A tryptophan, with its broad indole ring, marks the binding site on this target, a bacterial protein annotated as "cAMP-binding protein-catabolite gene activator and regulatory subunit of cAMP-dependent protein kinase".

Target: MPLSKGDIVLVPFPFSDLSQTKLRPAVILWVDSQGQDVTVCFISSRNIDQISPEEVALIPEDPEFSETGLKVASKIRVTKIVTIDRKLLQRRLG

Starting design, a 94-residue minibinder: MKEKLKKVFVLAIIYQYKKNKDPEKVYKQFKELVKNSLKNGEDAEDILEVLKFFKKHDKKMFKELKEFAEEVLKKMKKDKNPNYKKLKKILKEV

A model of the two together, with the target as the first chain:
């Protein structure tokens, strides 16, 4: 599937045992133009009333929240950056 | 949502620098940001924020990043790229 910076995708995690992973939402930060790598930043719906300086809230009142594919108020956690093979991405939410 | 994503992207470059002290990864990601500004003038503002951070916190990295952006600016002038003026203004401000 085509991948763009800013897309919200589902990522299986943890990667060590794919048979027992859960799909977690993440935003694409970078798509490596020379390879298979994609860098993503995980999104969480937990503790959304506690936003640190390294976190960005996504709330239903945001004008474009419905375009994210998220169902509840969430936060993008910049401390949770991973680089993965693009083949591991399951699907785009928004 | 575009404004929140801009904040996320800039924070991600800065956080990876602070956490990993990996100048090569920062440089690679910054090069992609500058190359994208050839097509999308909105990315020029992200370039400014990244350059301001490094001017304050790592003058060696700042010098290398600005030098690359100036090389791209010279090419944009020769190619009569429509985003030339915006990048020129950004580089004068730092």
């Amino acid at each position: 599937m085509p991948l763009s910076k800013g897309d919200i995708v589902l990522v299986p995690f943890p990667f060590s045992d794919l048979s027992q992973t859960k799909l977690r939402p993440a935003v694409i930060l970078w798509v490596d133009s020379q390879g298979q790598d994609v860098t993503v930043c995980f999104i969480s719906s937990r503790n959304i009333d506690q936003i640190s300086p390294e976190e960005v809230a996504l709330i239903p009142e945001d004008p474009e929240f419905s375009e994210t594919g998220l169902k509840v108020a969430s936060k993008i956690r910049v401390t949770k950056i991973v680089t993965i093979d693009r083949k591991l991405l399951q699907r785009r939410l928004g | 949502m575009k404004e929140k994503l801009k904040k996320v992207f800039v924070l991600a470059i800065i956080y990876q620098y602070k956490k990993n002290k990996d100048p090569e990864k920062v440089y690679k990601q910054f090069k992609e940001l500058v190359k994208n500004s050839l097509k999308n003038g909105e990315d020029a503002e992200d370039i400014l924020e990244v350059l301001k951070f490094f001017k304050k916190h790592d003058k060696k990295m700042f010098k290398e990043l600005k030098e690359f952006a100036e090389e791209v600016l010279k090419k944009m002038k020769k190619d009569k790229n429509p985003n030339y003026k915006k990048l020129k203004k950004i580089l004068k401000e730092v």

Every structure and binding outcome here is computed, not measured.

The binder's first helix lies across target strands carrying L29, V56 and I76, while its second helix meets the tryptophan, W30. Each step makes substitutions in the binder's parent sequence, meaning the best design so far.

## Step 1: V8E, A12L, Q16I

Is predicted binding diminished by V8E, A12L and Q16I together? Yes, greatly, and no reliable bound structure emerges. Binder V8 rests on target V56 and I76 in the parent, while A12 and Q16 only graze the target. Burying a charged glutamate among greasy side chains is plausibly costly, but the substitutions share the blame.

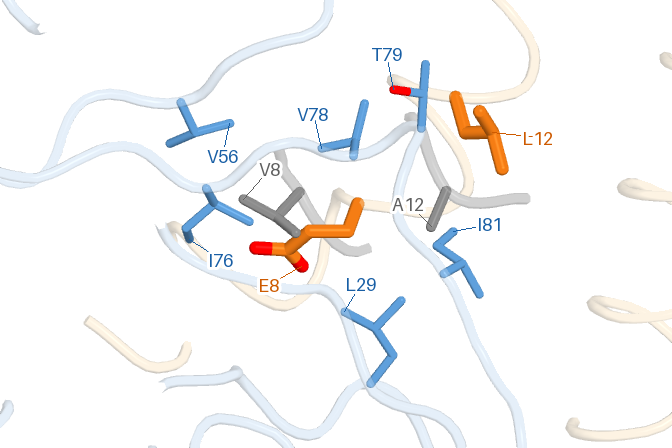
V8E and A12L near target L29, V56, I76 and I81, with old side chains gray, new ones orange and target residues blue. In every panel, a dashed line is a polar contact in that particular model; the text follows the consensus of the predictions, so the two can differ.

## Step 2: M1S

Does M1S loosen the modelled hold on the target? No, the hold is about the same. The binder's first residue gives up target L58 and T68 and instead hydrogen-bonds to E64 through its backbone, perhaps an even trade. The parent sequence stays.

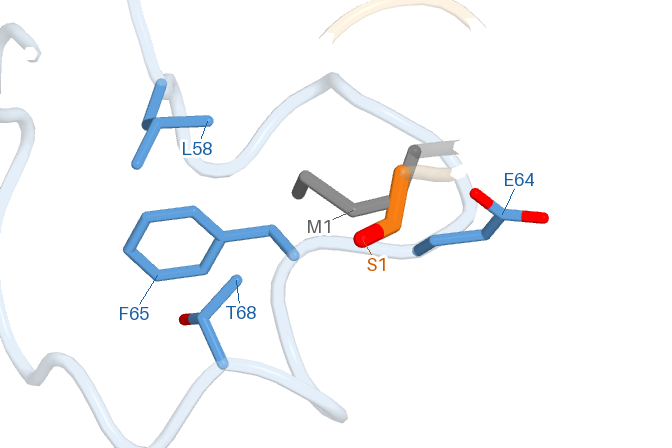
M1S with target L58, E64, F65 and T68.

## Step 3: L5I, V8A, F9V

If we introduce L5I, V8A and F9V, should we expect improvement? Yes, and this becomes the parent sequence. In the first helix, I5 keeps target G6 and adds K5, A8 keeps I76 but leaves V56, and V9 keeps L29 while trading K5 for W30. Smaller side chains may seat the helix better, though this step credits no single substitution.

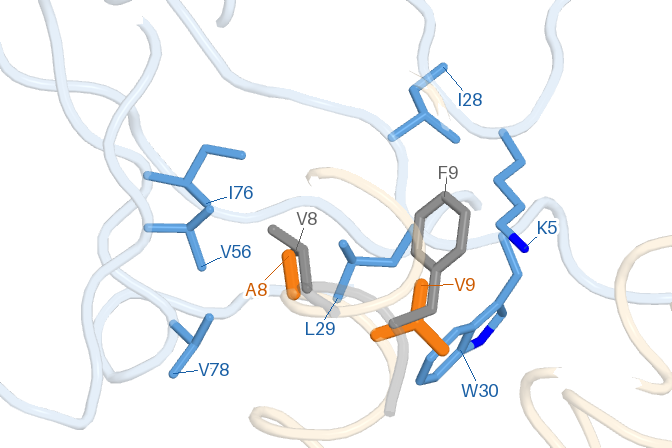
V8A and F9V with target K5, L29, W30, V56 and I76.

## Step 4: L51A

Is L51A likely to make the binder stickier? No, it is predicted to be less sticky. Neither residue at this third-helix position keeps contact with the target, so the contacts do not explain the decline. Leucine may support the binder's own fold.

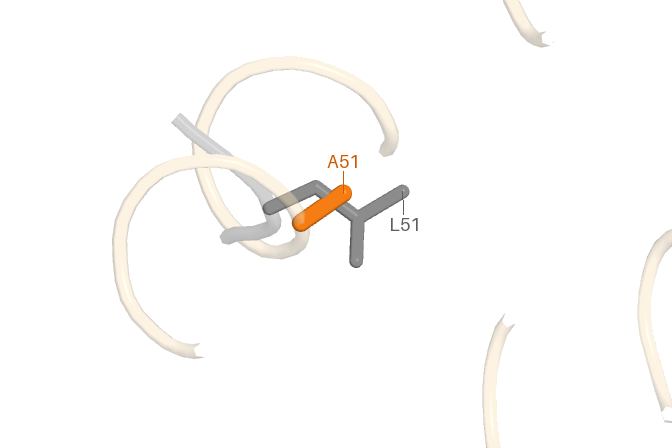
L51A, with no target residue close enough to draw.

## Step 5: M1S

Is predicted binding diminished by M1S in the current parent? Yes, it is. Binder M1 now nestles among target L58, D62, E64, F65 and T68, with a backbone hydrogen bond to P63, whereas serine only brushes E64. Methionine seems to have more to lose than in step 2.

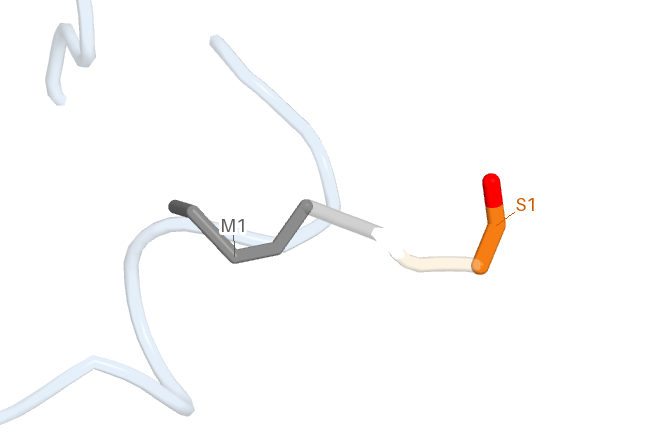
M1S, with the old binder laid onto the new pose and no target residue close enough to draw.

## Step 6: E32V

Does E32V weaken the computed hold? Yes, the hold is reduced. Binder E32, in the second helix, lies against target W30 and hydrogen-bonds to the backbone of S33. Valine keeps W30 but cannot make that bond, and binder K35 and N36 lose contacts too. These losses apparently outweigh any relief from removing a negative charge near target D32.

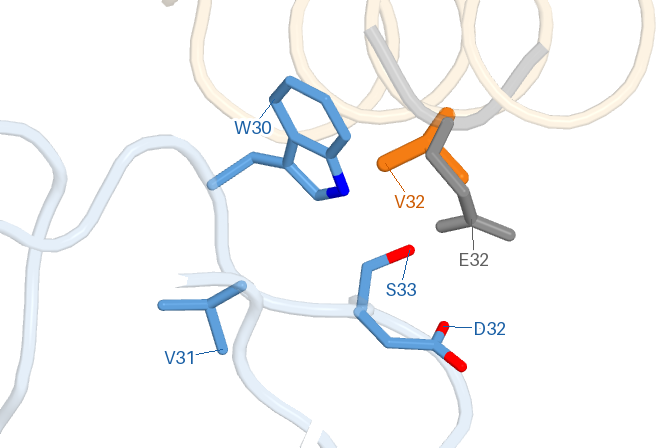
E32V with target W30, D32 and S33.

## Step 7: Q29L

Should we expect Q29L to improve the binder? Yes, improvement is predicted, and Q29L joins the parent sequence. Glutamine in the second helix touches target W30, while leucine reaches both W30 and I81. A nonpolar side chain probably suits this greasy patch better, even though binder E32 loses its bond to target S33.

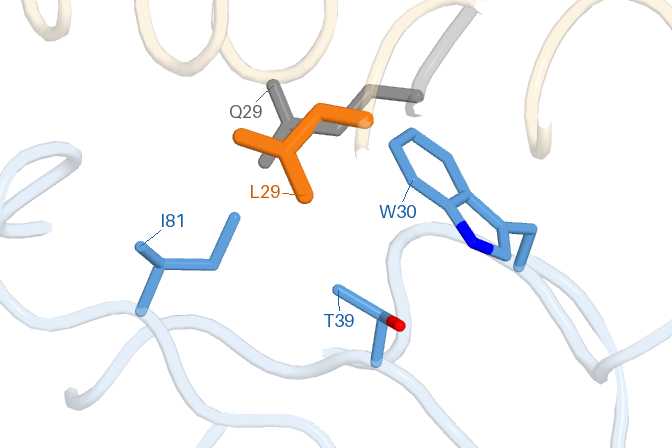
Q29L with target W30, T39 and I81.

## Step 8: I5L

Is I5L likely to make the binder stickier? No, likely less sticky. Both isomers touch target K5 and G6, so the contacts offer no clear reason. Isoleucine's branch near the backbone may fit better, which suggests that L5I contributed in step 3.

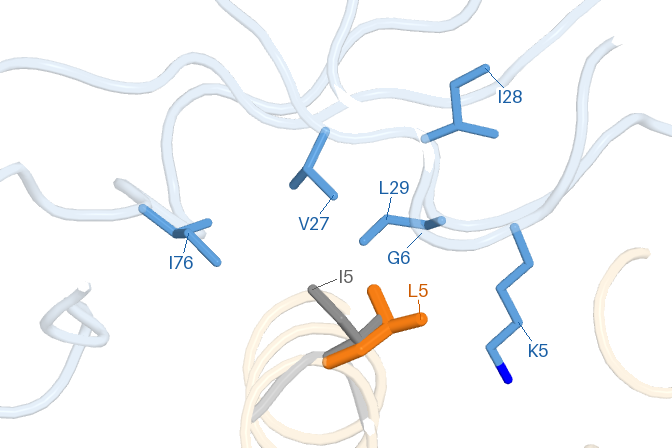
I5L with target K5, G6, V27 and L29.

## Step 9: E32F

Is modelled binding diminished in the E32F variant? Yes, sharply. Phenylalanine keeps target W30, adds T83 and removes the like-charge pairing with D32, all of which looks helpful. The contacts leave the drop unexplained, but valine and phenylalanine both trail glutamate here.

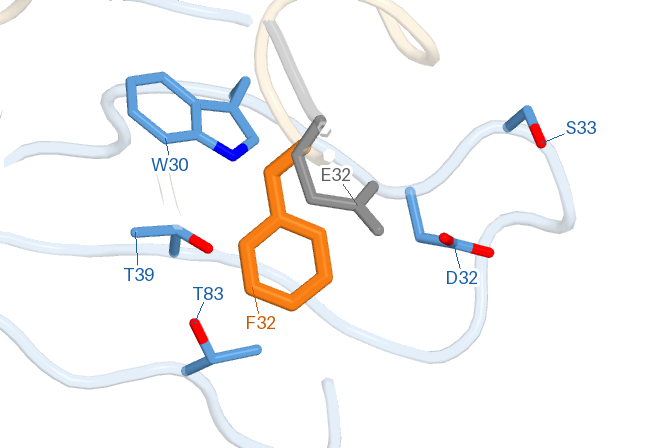
E32F with target W30, D32 and T83.

## Step 10: K6I, L11E, E32N

Do K6I, L11E and E32N together loosen the predicted hold? Yes, by a large margin. Binder I6 sheds lysine's repulsion with target K5 but makes no lasting contact, and N32 stays on W30. E11 puts a charge against target V78, where leucine offers a nonpolar match. That mismatch is a plausible cause, though it is not tested alone.

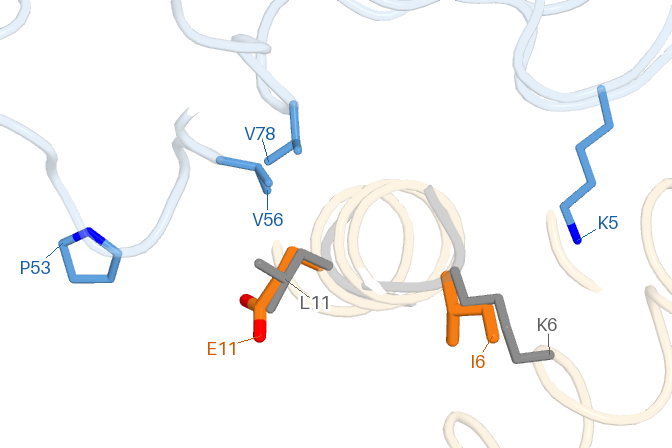
L11E and K6I with target K5, P53, V56 and V78.

## Step 11: A8V, L29H, D43P

If we introduce A8V, L29H and D43P, should we expect improvement? No, expect a decline. Binder V8 adds target L29 and V56 to alanine's contact with I76, but H29 loses I81 and P43 loses the salt bridge to K5. Proline may also disturb the third helix. Any of the three could be responsible.

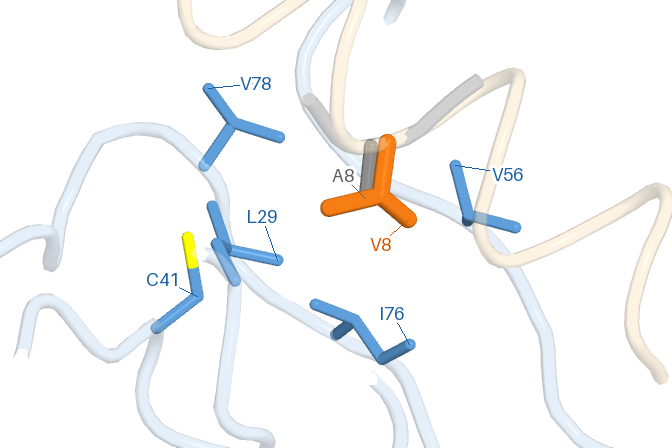
A8V with target L29, V56 and I76.

## Step 12: M1S

Is M1S likely to add stickiness now that the parent carries Q29L? No, the prediction is again less sticky. Methionine lies against target L58, E64, F65 and T68, while serine just skims E64, presumably too short to fill the space.

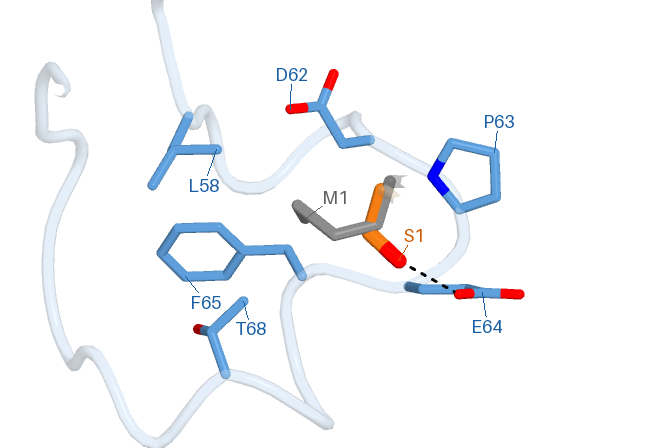
M1S with target L58, E64, F65 and T68.

## Step 13: K7M, A12I, N36W

Is computed binding diminished by K7M, A12I and N36W? Yes, severely. M7 keeps target V56, and W36 moves to K5 from asparagine's light contact with W30 and V31. I12 presses on target L29, C41, V78 and I81, which alanine only grazes. Binder K4 and V9 lose contacts, so the added bulk may displace the first helix.

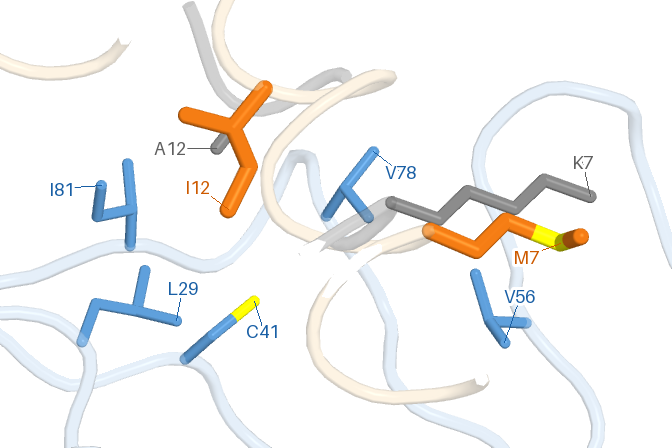
A12I and K7M with target L29, C41, V56, V78 and I81.

## Step 14: A12L

Does A12L alone weaken the predicted hold? Yes, greatly. Of alanine's neighbors, leucine keeps only target I81. Binder K4 also loses target A57 and D62, and binder L29 loses I81. Position 12 seems to have little room, which fits steps 1 and 13 as well.

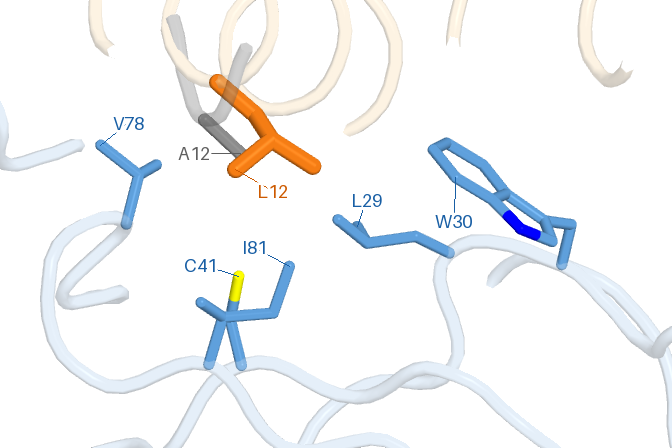
A12L with target L29, C41, V78 and I81.

## Step 15: L11Q, I13V, D46K

Should we expect improvement from L11Q, I13V and D46K? No, expect a steep decline, with no trustworthy model of the complex. In the parent, L11 covers target V78, I13 brushes W30 and D46 forms a salt bridge with K5. A polar residue at 11 and a reversed charge at 46 are both suspects.

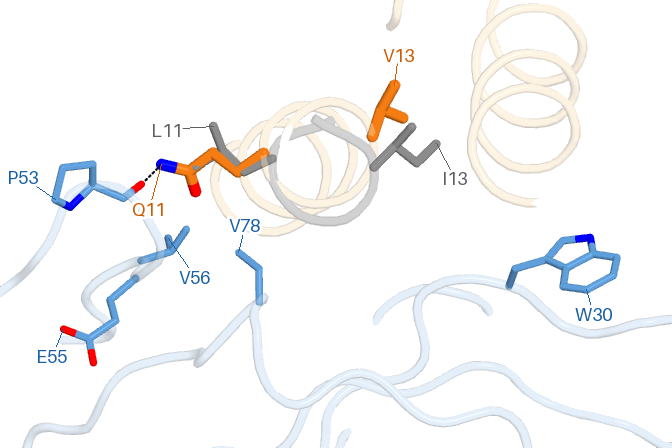
L11Q and I13V with target W30, P53, V56 and V78.

## Step 16: M1W

Is M1W likely to make the binder stickier? No, likely less sticky. Tryptophan keeps target L58, E64 and T68, trades F65 for I8, and hydrogen-bonds to G6 and E64. However, binder K4 loses target A57 and binder D43 loses its salt bridge to K5. The rigid ring may fit at its neighbors' expense.

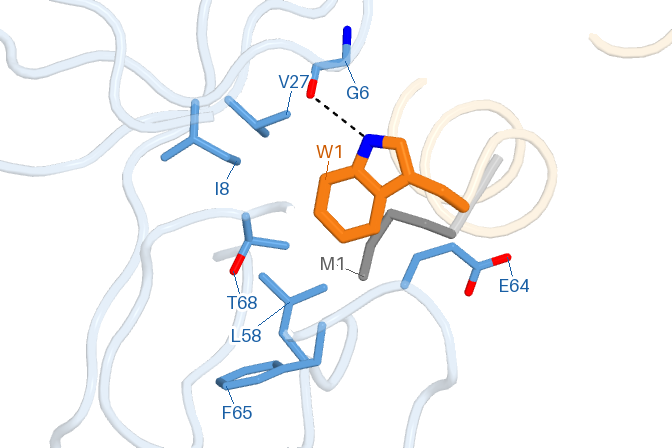
M1W with target G6, I8, L58, E64 and T68.

## Step 17: V9Y

Is predicted binding diminished in the V9Y variant? No, it is greatly enhanced, and V9Y enters the parent sequence. Valine touches target L29 and W30, whereas tyrosine spans L29 and K5, as the original phenylalanine does. The ring plausibly covers both the leucine and the lysine's hydrocarbon stem. Binder I5 also gains target V27, and binder K19 gains E54.

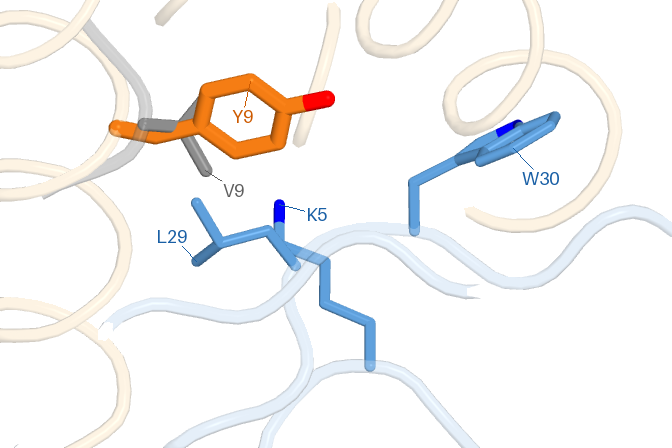
V9Y with target K5, L29 and W30.

## Step 18: K4M

Does K4M loosen the modelled hold? Yes, drastically. Binder K4 lays its stem along target V56 and L58, hydrogen-bonds to the backbone of A57 and forms a salt bridge with D62. Methionine keeps only L58, so the charged tip appears to be an important anchor.

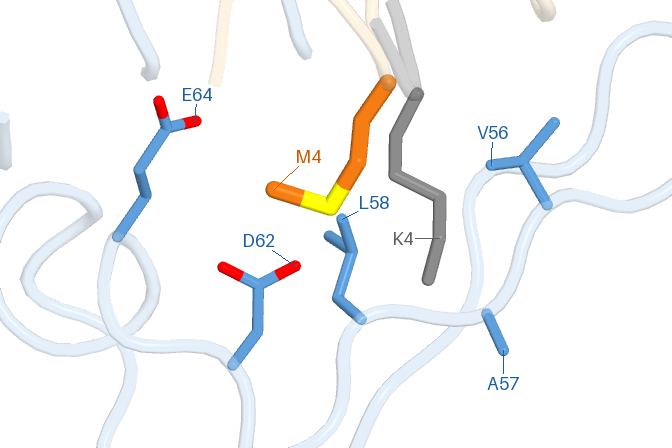
K4M with target V56, A57, L58 and D62.

## Step 19: Y9R, K19Y, K25R

If we introduce Y9R, K19Y and K25R, should we expect improvement? No, expect a large decline. R9 touches target L29 and W30 and bonds to the L29 backbone, but brings positive charge beside K5. Y19 gives up the salt bridge with target E54 to lie on T79, while R25, like lysine, only skims the area around I81. Both charge changes could hurt, and their effects cannot be separated.

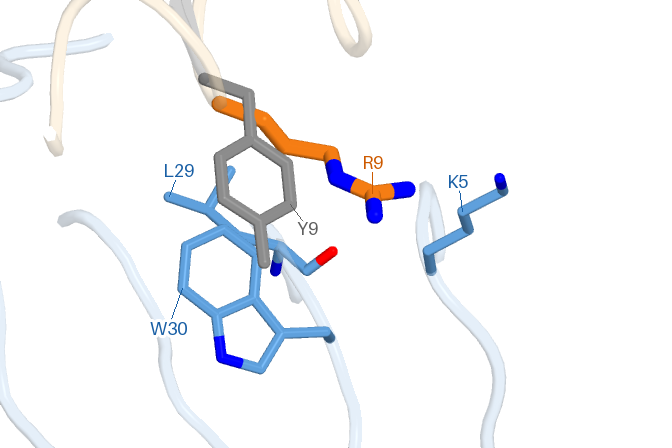
Y9R with target K5, L29 and W30.

## What this target wants

The best design overall is that of step 17, carrying L5I, V8A, F9Y and Q29L. It is predicted to bind far better than the start, with a confidently modelled interface.

Its sequence: MKEKIKKAYVLAIIYQYKKNKDPEKVYKLFKELVKNSLKNGEDAEDILEVLKFFKKHDKKMFKELKEFAEEVLKKMKKDKNPNYKKLKKILKEV

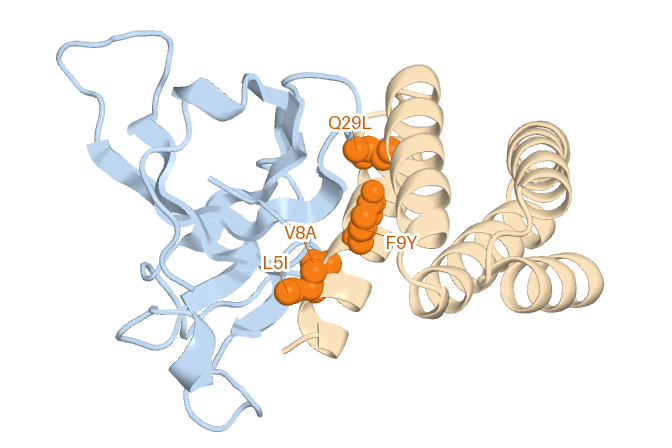
The final complex, with the target pale blue, the binder pale orange and side chains that differ from the start as orange spheres.

The predictions favor a first helix with lysine at 4 for target A57 and D62, tyrosine at 9 across target K5 and L29, and a small alanine at 12. They also prefer isoleucine to leucine at 5 and, from step 3 onward, methionine at 1 beside target L58 and T68. In the second helix, they favor leucine at 29 against target I81 and glutamate at 32, which ends up touching W30 and hydrogen-bonding to T39.

Evidence is weaker for positions changed only in groups, but it points toward nonpolar residues at 8 and 11 facing target I76 and V78, lysine at 19 for E54, and acidic residues at 43 and 46 near K5.

The predictions argue against bulk at 12, nonpolar replacements at 4 or 32, and trimming binder L51, even though it makes no steady target contact. More tentatively, they disfavor charges against the target's greasy strands and positive charge near its K5.